# Nanobody variants against Sphingomonas thymidylate synthase

The target is thymidylate synthase from Sphingomonas, possibly a single domain of it: MARADLDTPVRRSTSAATAEIDGQLVALDINKGVCYGLNEVGTRIWGLIDAPMSARAISAILVDEYDVDQATAEEQTLDLILELLAAELAISA

The starting nanobody, numbered sequentially along its chain: QLQLVESGGGLVQAGGSMRLSCAASRNIADLITGWHRQAPGKQRELVAKIARDSTIYADSVKGRFTISRDNTKNTVYLQMNSLKVEDTAVYYCAAKEPFSGPYYWGQGTQVTVSS

Folding the sequences together gives this model.
């Protein structure tokens, strides 16, 4: 069972597949055979985990770039990371 | 369209153990499910979440709490060990569709840890 917390670095899986559809980044969940659209913040997070990065570090960047407090950024980043790990689009580094 | 009902809360002495259950009204295998808590005078905080094979835990509960679920019973569990007075809170079950959809919340169950 994969485990993540604020300080666990994660990165894109080498097998992750994405595409741009109508200006939106879309990721493929191979296990379900479905695609998910990423919103603007999700797309930014996806870009940041091209190399290993923790949710804490990601959240600090989001606080700097968006009008959001640290606690909110951390919770939302952890939610997305869990979704990416469950879809095998990201892995713990 | 999703109903979540928590049970298992109550009074326990510090150092003790307790298991919370959250029964869902429909299949939860493809959902993100988990637990949050709110202590008096504090903001609601994440405790743990689970999706398929992946889990996350708040730093304050790592090593002491274990989230699990039984998809055949549509139930999410939180095993709480080595309880501390600081764990006293109302515990809420939560669930959502991945990448979209609103969070669904249960009514909450009180956990009180006495010294």
């Amino acid at each position: 069972m994969a485990r993540a917390d604020l300080d666990t670095p994660v990165r894109r899986s080498t097998s992750a597949a994405t595409a741009e559809i109508d200006g939106q980044l879309v990721a493929l969940d191979i296990n379900k055979g479905v695609c998910y659209g990423l919103n603007e913040v999700g797309t930014r997070i996806w870009g940041l985990i091209d190399a290993p990065m923790s949710a804490r570090a990601i959240s600090a960047i989001l606080v700097d770039e968006y009008d959001v407090d640290q606690a909110t950024a951390e919770e939302q980043t952890l939610d997305l990371i869990l979704e990416l790990l469950a879809a095998e689009l990201a892995i713990s580094a | 369209q999703l109903q979540l009902v928590e049970s298992g809360g109550g009074l326990v002495q510090a150092g003790g153990s307790m298991r919370l259950s959250c029964a869902a009204s429909r299949n939860i295998a493809d959902l993100i499910t988990g637990w949050h808590r709110q202590a008096p005078g504090k903001q609601r905080e994440l405790v743990a979440k689970i999706a398929r094979d992946s889990t996350i835990y708040a730093d304050s509960v790592k090593g002491r709490f274990t989230i699990s679920r039984d998809n055949t019973k549509n139930t999410v569990y939180l095993q709480m060990n080595s309880l501390k007075v600081e764990d006293t809170a109302v515990y809420y079950c939560a669930a959502k569709e991945p990448f979209s959809g609103p969070y669904y919340w249960g009514q909450g169950t009180q956990v009180t840890v006495s010294s």

All structures and binding effects described here are computed, not measured.

## CDR2 beside the target's helix and N-terminus

True or false: the binder's I56V variant would outperform the starting design, which is our first reference.

Prediction: False, the two would tie. Valine lies against target A4, L78 and L82 just as isoleucine does, so the missing methyl group seems to matter little. I56 stays.

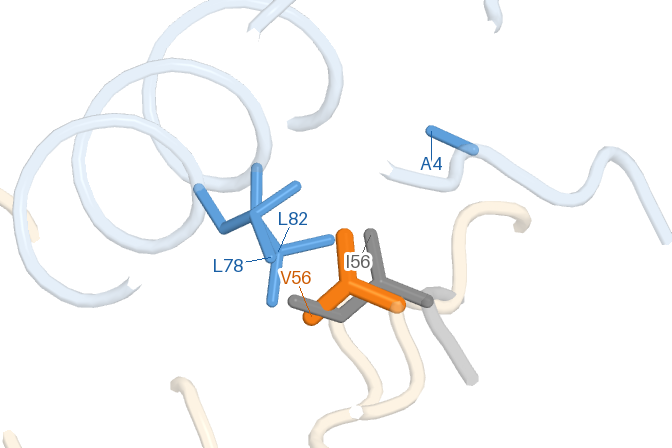
I56V beside target A4, L78 and L82, with the old side chain gray, the new one orange and target residues blue. Only one of the repeated predictions is pictured each time, with dashes for its possible hydrogen bonds; some don't hold up in repeat predictions, and the text doesn't count them.

Should S54V be avoided?

Prediction: No, it boosts modelled binding. Serine only grazes the target, whereas valine rests on the helix at L82 and L85, and binder R52 gains contact with target A86. A nonpolar side chain probably suits these leucines better. This variant becomes the reference.

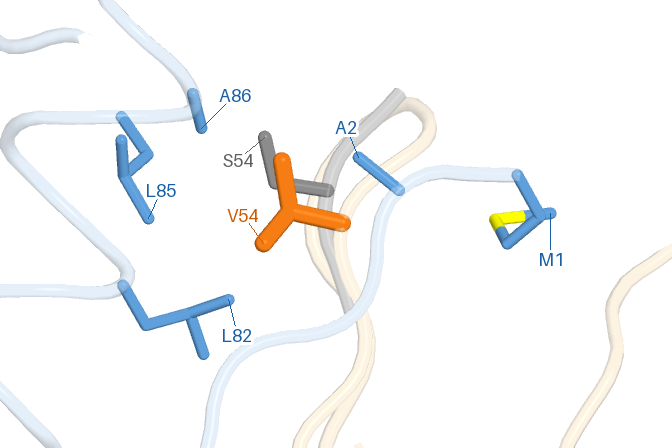
S54V among target M1, A2, L82, L85 and A86.

Does D53K improve this binder's affinity?

Prediction: No, expected affinity is steady. Either residue makes a backbone hydrogen bond to target A2, which may explain why reversing the charge is tolerated. An added bond from binder T55 to that same residue brings no evident benefit. D53 stays.

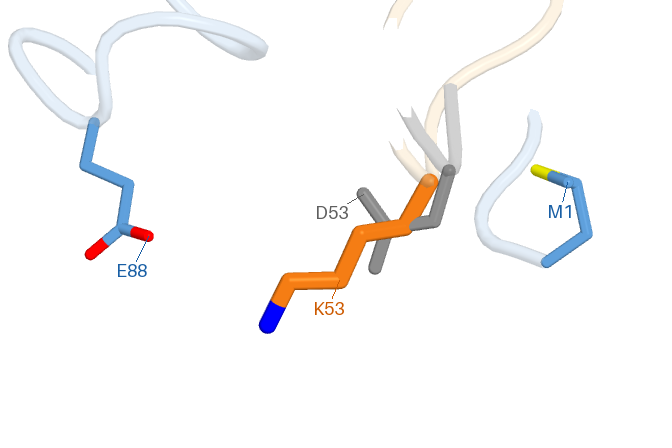
D53K near target M1 and E88.

## The CDRs along the target helix

Does I56E/K96N make the nanobody bind better?

Prediction: No, it is expected to bind far worse and is dropped. In the reference, I56 touches target A4, L78 and L82, while K96 in CDR3 forms a salt bridge with target E83. The variant cannot be placed reliably, so its contacts are unknown. A charge beside the leucines, loss of the bridge, or both could be responsible.

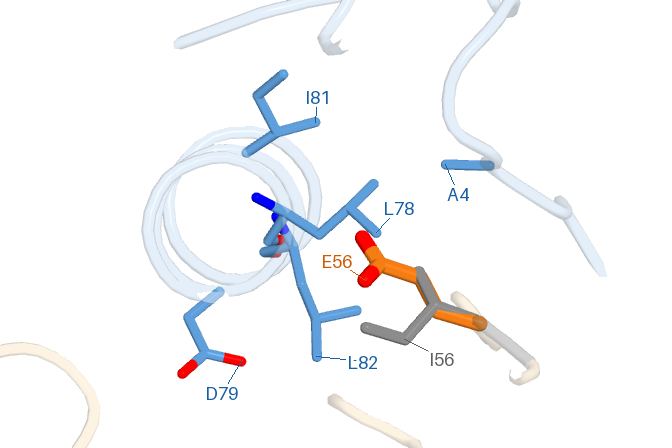
I56E overlaid on the reference's pose, near target A4, L78, D79 and L82.

Is binding lost with I56Y?

Prediction: No, computed binding rises greatly, making this the reference. Tyrosine keeps target L78 and trades A4 and L82 for D5. Binder K49 gains a salt bridge to target E75 and binder I32 reaches target D79, while binder K62 loses its bridge to target D5. The gain need not come from the ring's own contacts.

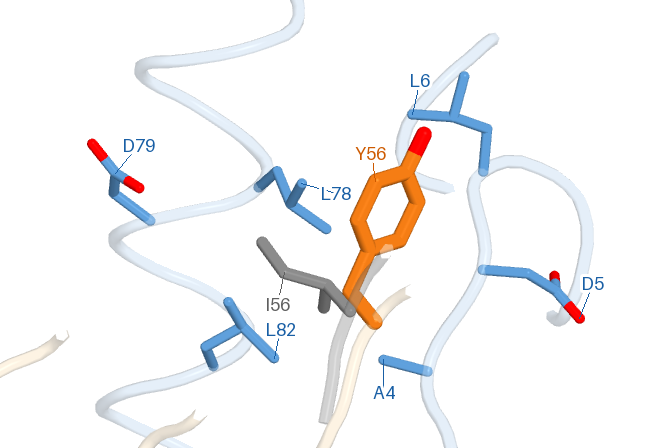
I56Y beside target A4, D5, L78 and L82.

True or false: I32L, in CDR1, would outperform the reference.

Prediction: True, it would, and it is carried forward. Leucine retains target D79 and E83 and adds L82, which binder Y56 now touches too. Both side chains are nonpolar and equal in size, so shape is the likely advantage.

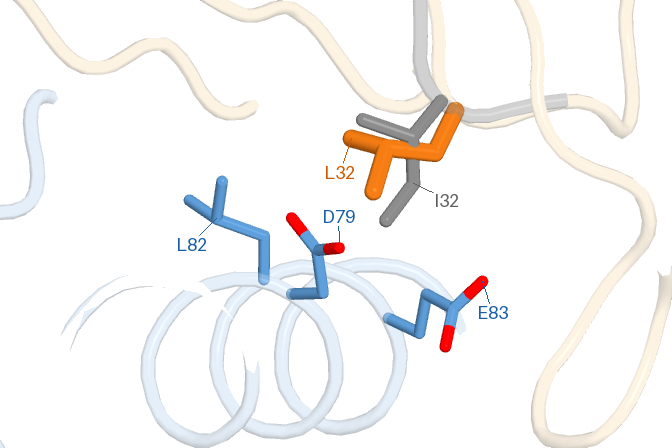
I32L against target D79, L82 and E83.

Should Y56G be avoided?

Prediction: Not necessarily; it is modelled as neutral. The ring's packing against target D5, L78 and L82 disappears, as does the bridge from binder K49 to target E75. Binder Y57 gains a backbone hydrogen bond to target D5, but the contacts do not explain why glycine matches tyrosine when isoleucine falls so far short. Y56 stays.

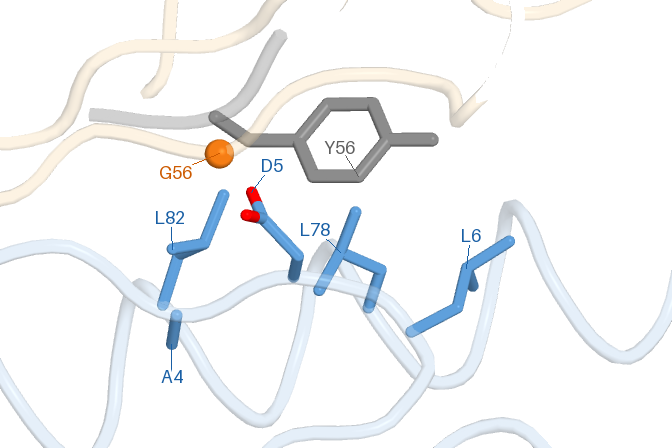
Y56G near target A4, D5, L78 and L82.

Would L32H improve affinity for the target?

Prediction: No, predicted affinity drops sharply, so L32 stays. Histidine keeps target E83 but loses D79 and L82. Its polar ring probably fits poorly where leucine or isoleucine can sit. Binder K49 also loses target E75, though that loss is tolerated with Y56G.

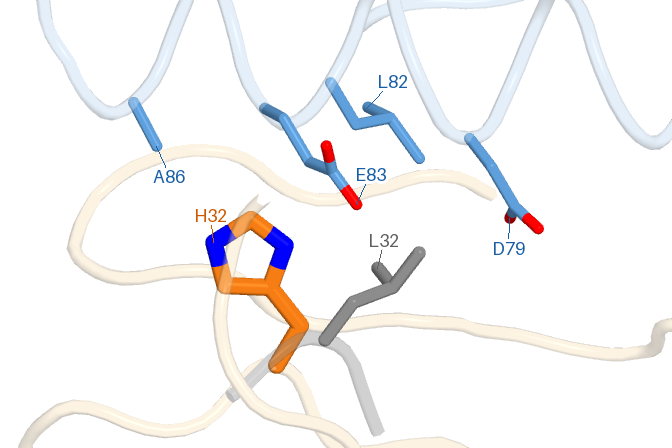
L32H beside target D79, L82, E83 and A86.

## Polar contacts around the interface

Does Y103K, in CDR3, make the nanobody bind better?

Prediction: No, computed binding stays about the same. A hydrogen bond to target D79 gives way to a salt bridge with target E75, apparently an even trade along this acidic stretch of helix. Y103 stays.

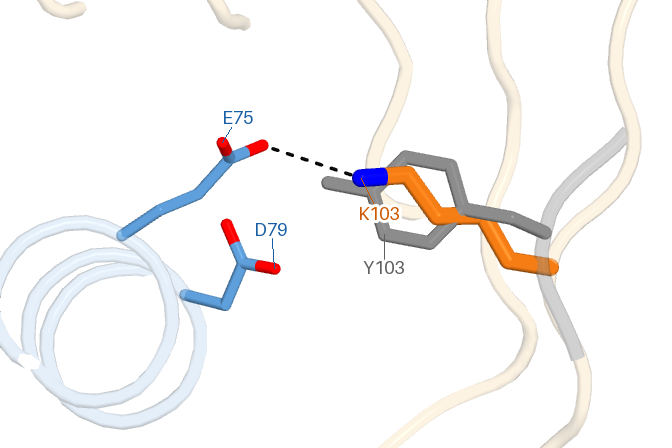
Y103K near target E75 and D79.

Is binding lost with R52V/T55I?

Prediction: No, it is preserved in the model. Binder V52 still touches target A86, giving up arginine's hydrogen bond there but also its closeness to the like-charged target K32. Binder I55 keeps the backbone-to-backbone bonds to target A2 and A4, loses threonine's extra bond to A2 and adds contact with R3. These effects may cancel, and the reference is unchanged.

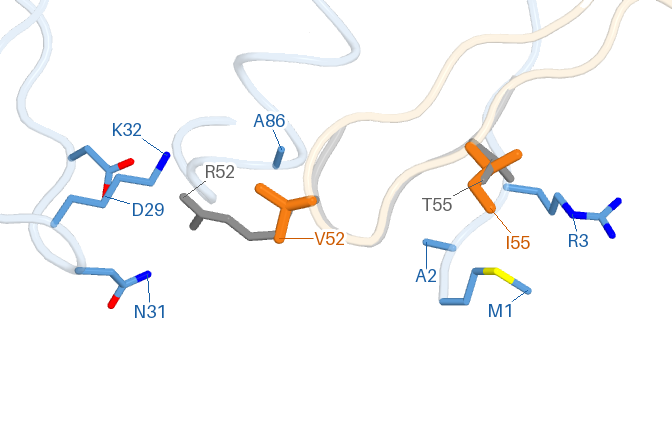
R52V/T55I with target M1, A2, R3, K32 and A86.

True or false: D30S/Y56F would outperform the reference.

Prediction: False, they would tie, and neither mutation is kept. Serine in CDR1 touches target K32 without aspartate's salt bridge. Phenylalanine holds target D5, L78 and L82 and adds L6. Neither the bridge nor the tyrosine hydroxyl looks essential, although one mutation could mask the other.

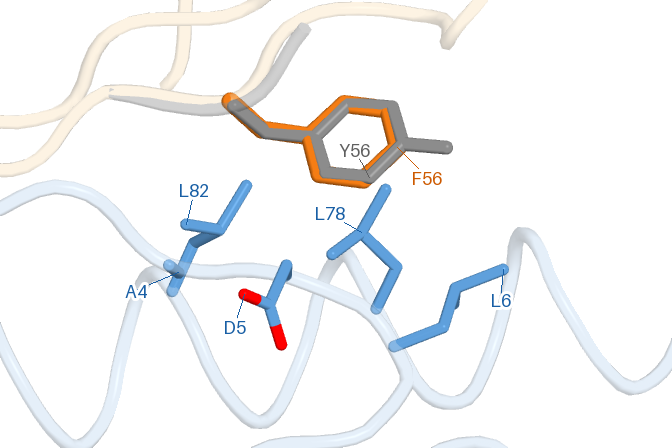
Y56F among target D5, L6, L78 and L82.

Should R52L/K96H be avoided?

Prediction: Not necessarily; the pair is computed to be neutral. Leucine touches target A86 without arginine's hydrogen bond, and histidine replaces the salt bridge to target E83 with a hydrogen bond. A polar contact may be enough at binder position 96. The reference stands.

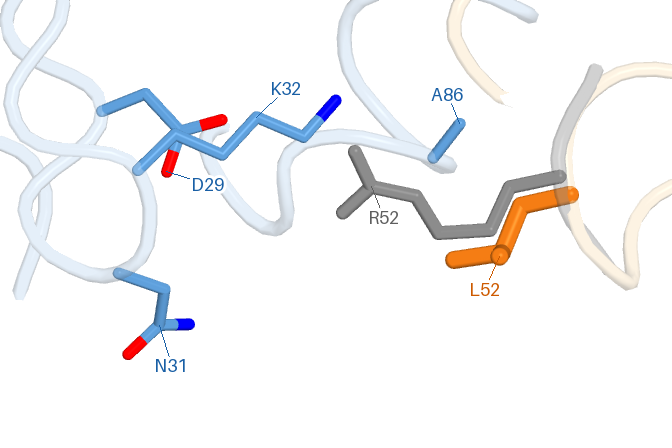
R52L near target D29, N31, K32 and A86.

## Loop residues in and around the helix contact

Can D53S improve the binder's affinity?

Prediction: No, modelled affinity holds steady. As with lysine, the backbone bond to target A2 survives, suggesting that the side chain contributes little. D53 remains.

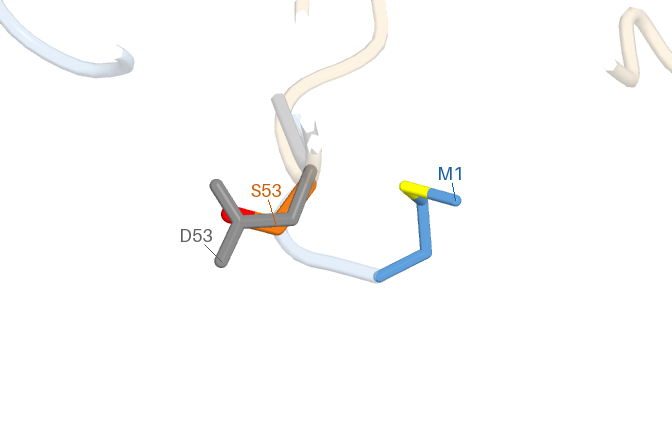
D53S beside target M1.

Does A51V/P98M make the nanobody bind better?

Prediction: Yes, predicted binding goes up, and both mutations enter the reference. In CDR2, valine settles against target L82 and A86, which alanine hardly reaches. In CDR3, methionine contacts target E83, whereas proline touches target Y36. Binder F99 gains target A87, though binder L32 loses target L82. Fuller coverage of the helix may explain the gain, but neither mutation can be credited alone.

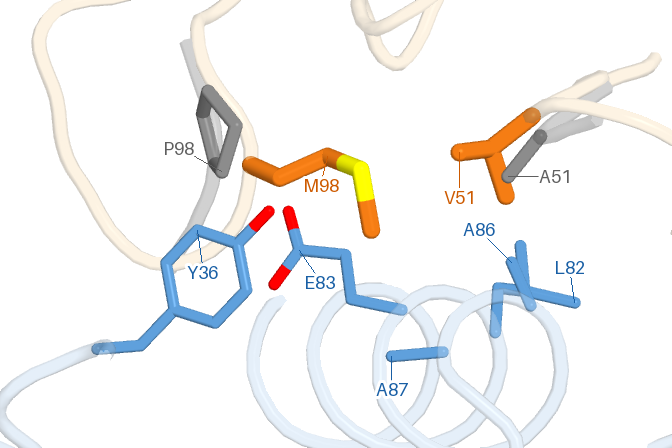
A51V/P98M with target Y36, L82, E83, A86 and A87.

Is binding lost with Y57F?

Prediction: No, it is expected to hold. Either ring at this CDR2 position lies against target R3, so the hydroxyl appears dispensable. Y57 stays.

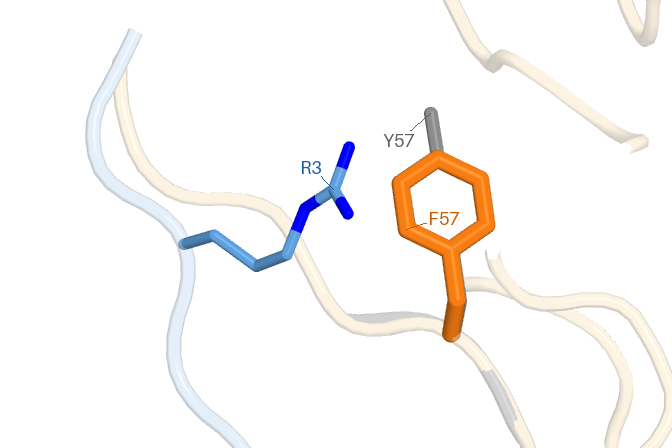
Y57F against target R3.

True or false: D53V would bind the target better than the reference does.

Prediction: False, they would be level. The backbone bond to target A2 persists with a nonpolar side chain, just as with charged and polar ones. The mutation is not kept.

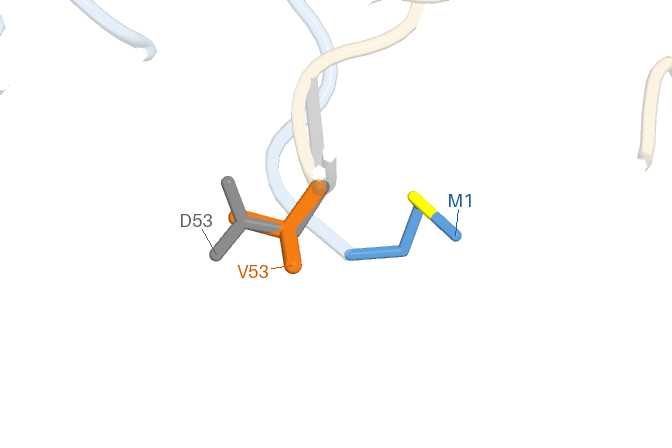
D53V beside target M1.

## Near target K32 and the end of the helix

Should D30E be avoided?

Prediction: Not necessarily; its predicted effect is neutral. The longer glutamate keeps the salt bridge to target K32 but packs less closely against it, with no apparent consequence. D30 stays.

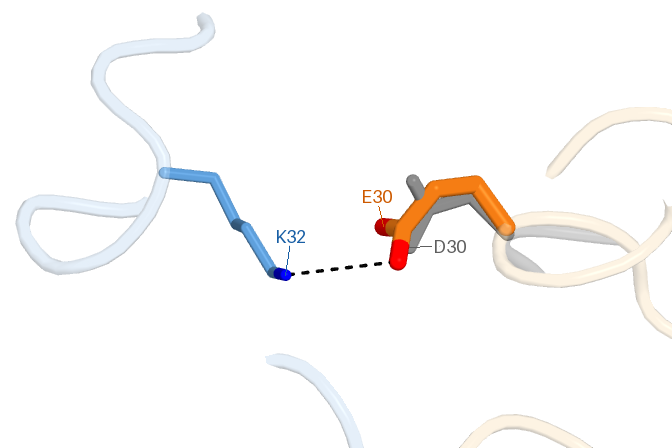
D30E facing target K32.

Does V54Y improve affinity for the target?

Prediction: No, computed affinity is about the same. Tyrosine keeps target L85 and A86 and exchanges L82 for A2. Both residues offer packing surface that serine lacks, but extra bulk seems to add nothing. V54 stays.

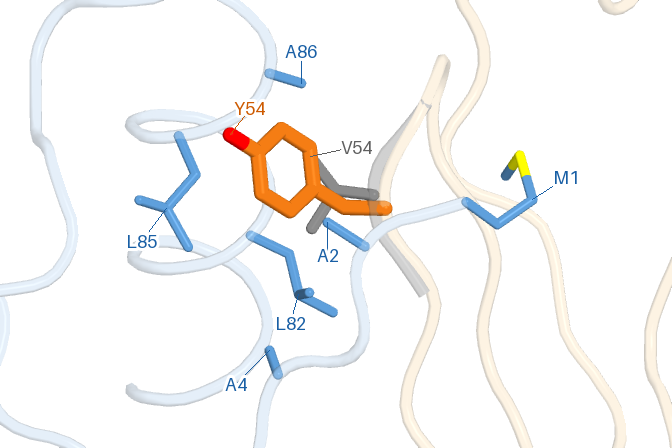
V54Y among target A2, L82, L85 and A86.

Does R52Y/Y57W make the nanobody bind better?

Prediction: No, it binds worse in the model and is set aside. Binder Y52 still touches target A86 but loses arginine's hydrogen bond there, its salt bridge to D29 and its contact with K32. Binder W57 stays on target R3, which now has the like-charged binder K62 nearby. Earlier variants tolerate valine or leucine at 52, so ring bulk may matter more than losing arginine, but either mutation could be responsible.

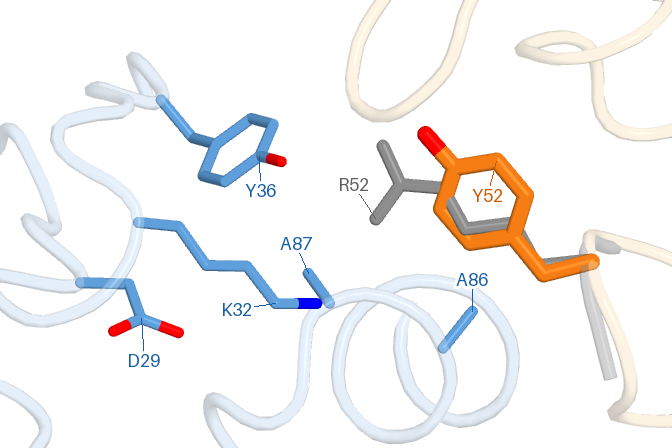
R52Y near target D29, K32, Y36 and A86.

## The whole interface

The best design carries I32L/A51V/S54V/I56Y/P98M and is predicted to bind far better than the start, with a confidently modelled interface.

Its sequence is: QLQLVESGGGLVQAGGSMRLSCAASRNIADLLTGWHRQAPGKQRELVAKIVRDVTYYADSVKGRFTISRDNTKNTVYLQMNSLKVEDTAVYYCAAKEMFSGPYYWGQGTQVTVSS

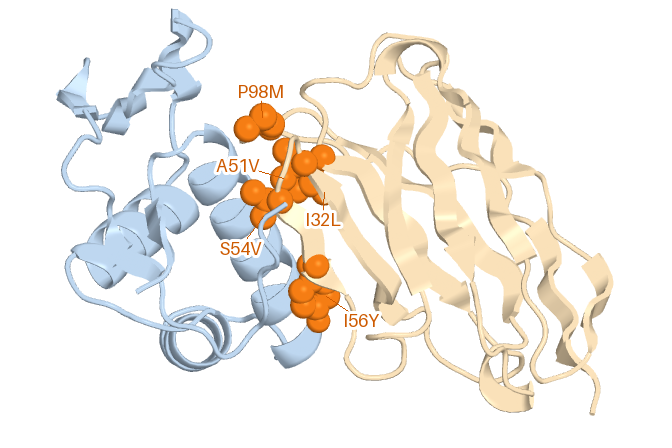
The final complex, with the target pale blue, the binder pale orange and side chains that differ from the start as orange spheres.

The predictions favor nonpolar packing along the target helix from L78 to A87. On the binder, that means leucine at 32, valine or tyrosine at 54, and valine at 51 together with methionine at 98. Tyrosine at 56 is strongly favored over isoleucine, although the ties with glycine and a phenylalanine variant leave the reason open. Binder F99 lies against target Y36, L38, L80 and L84, but is never varied.

Around this packing, binder K49, K96 and Y103 offer positive or hydrogen-bonding groups to target E75, D79 and E83. Binder positions 53 and 55 hold the target's N-terminus through their backbones, and 53 accepts every side chain tried.

The predictions argue against histidine at binder position 32 and against the pairs I56E/K96N and R52Y/Y57W.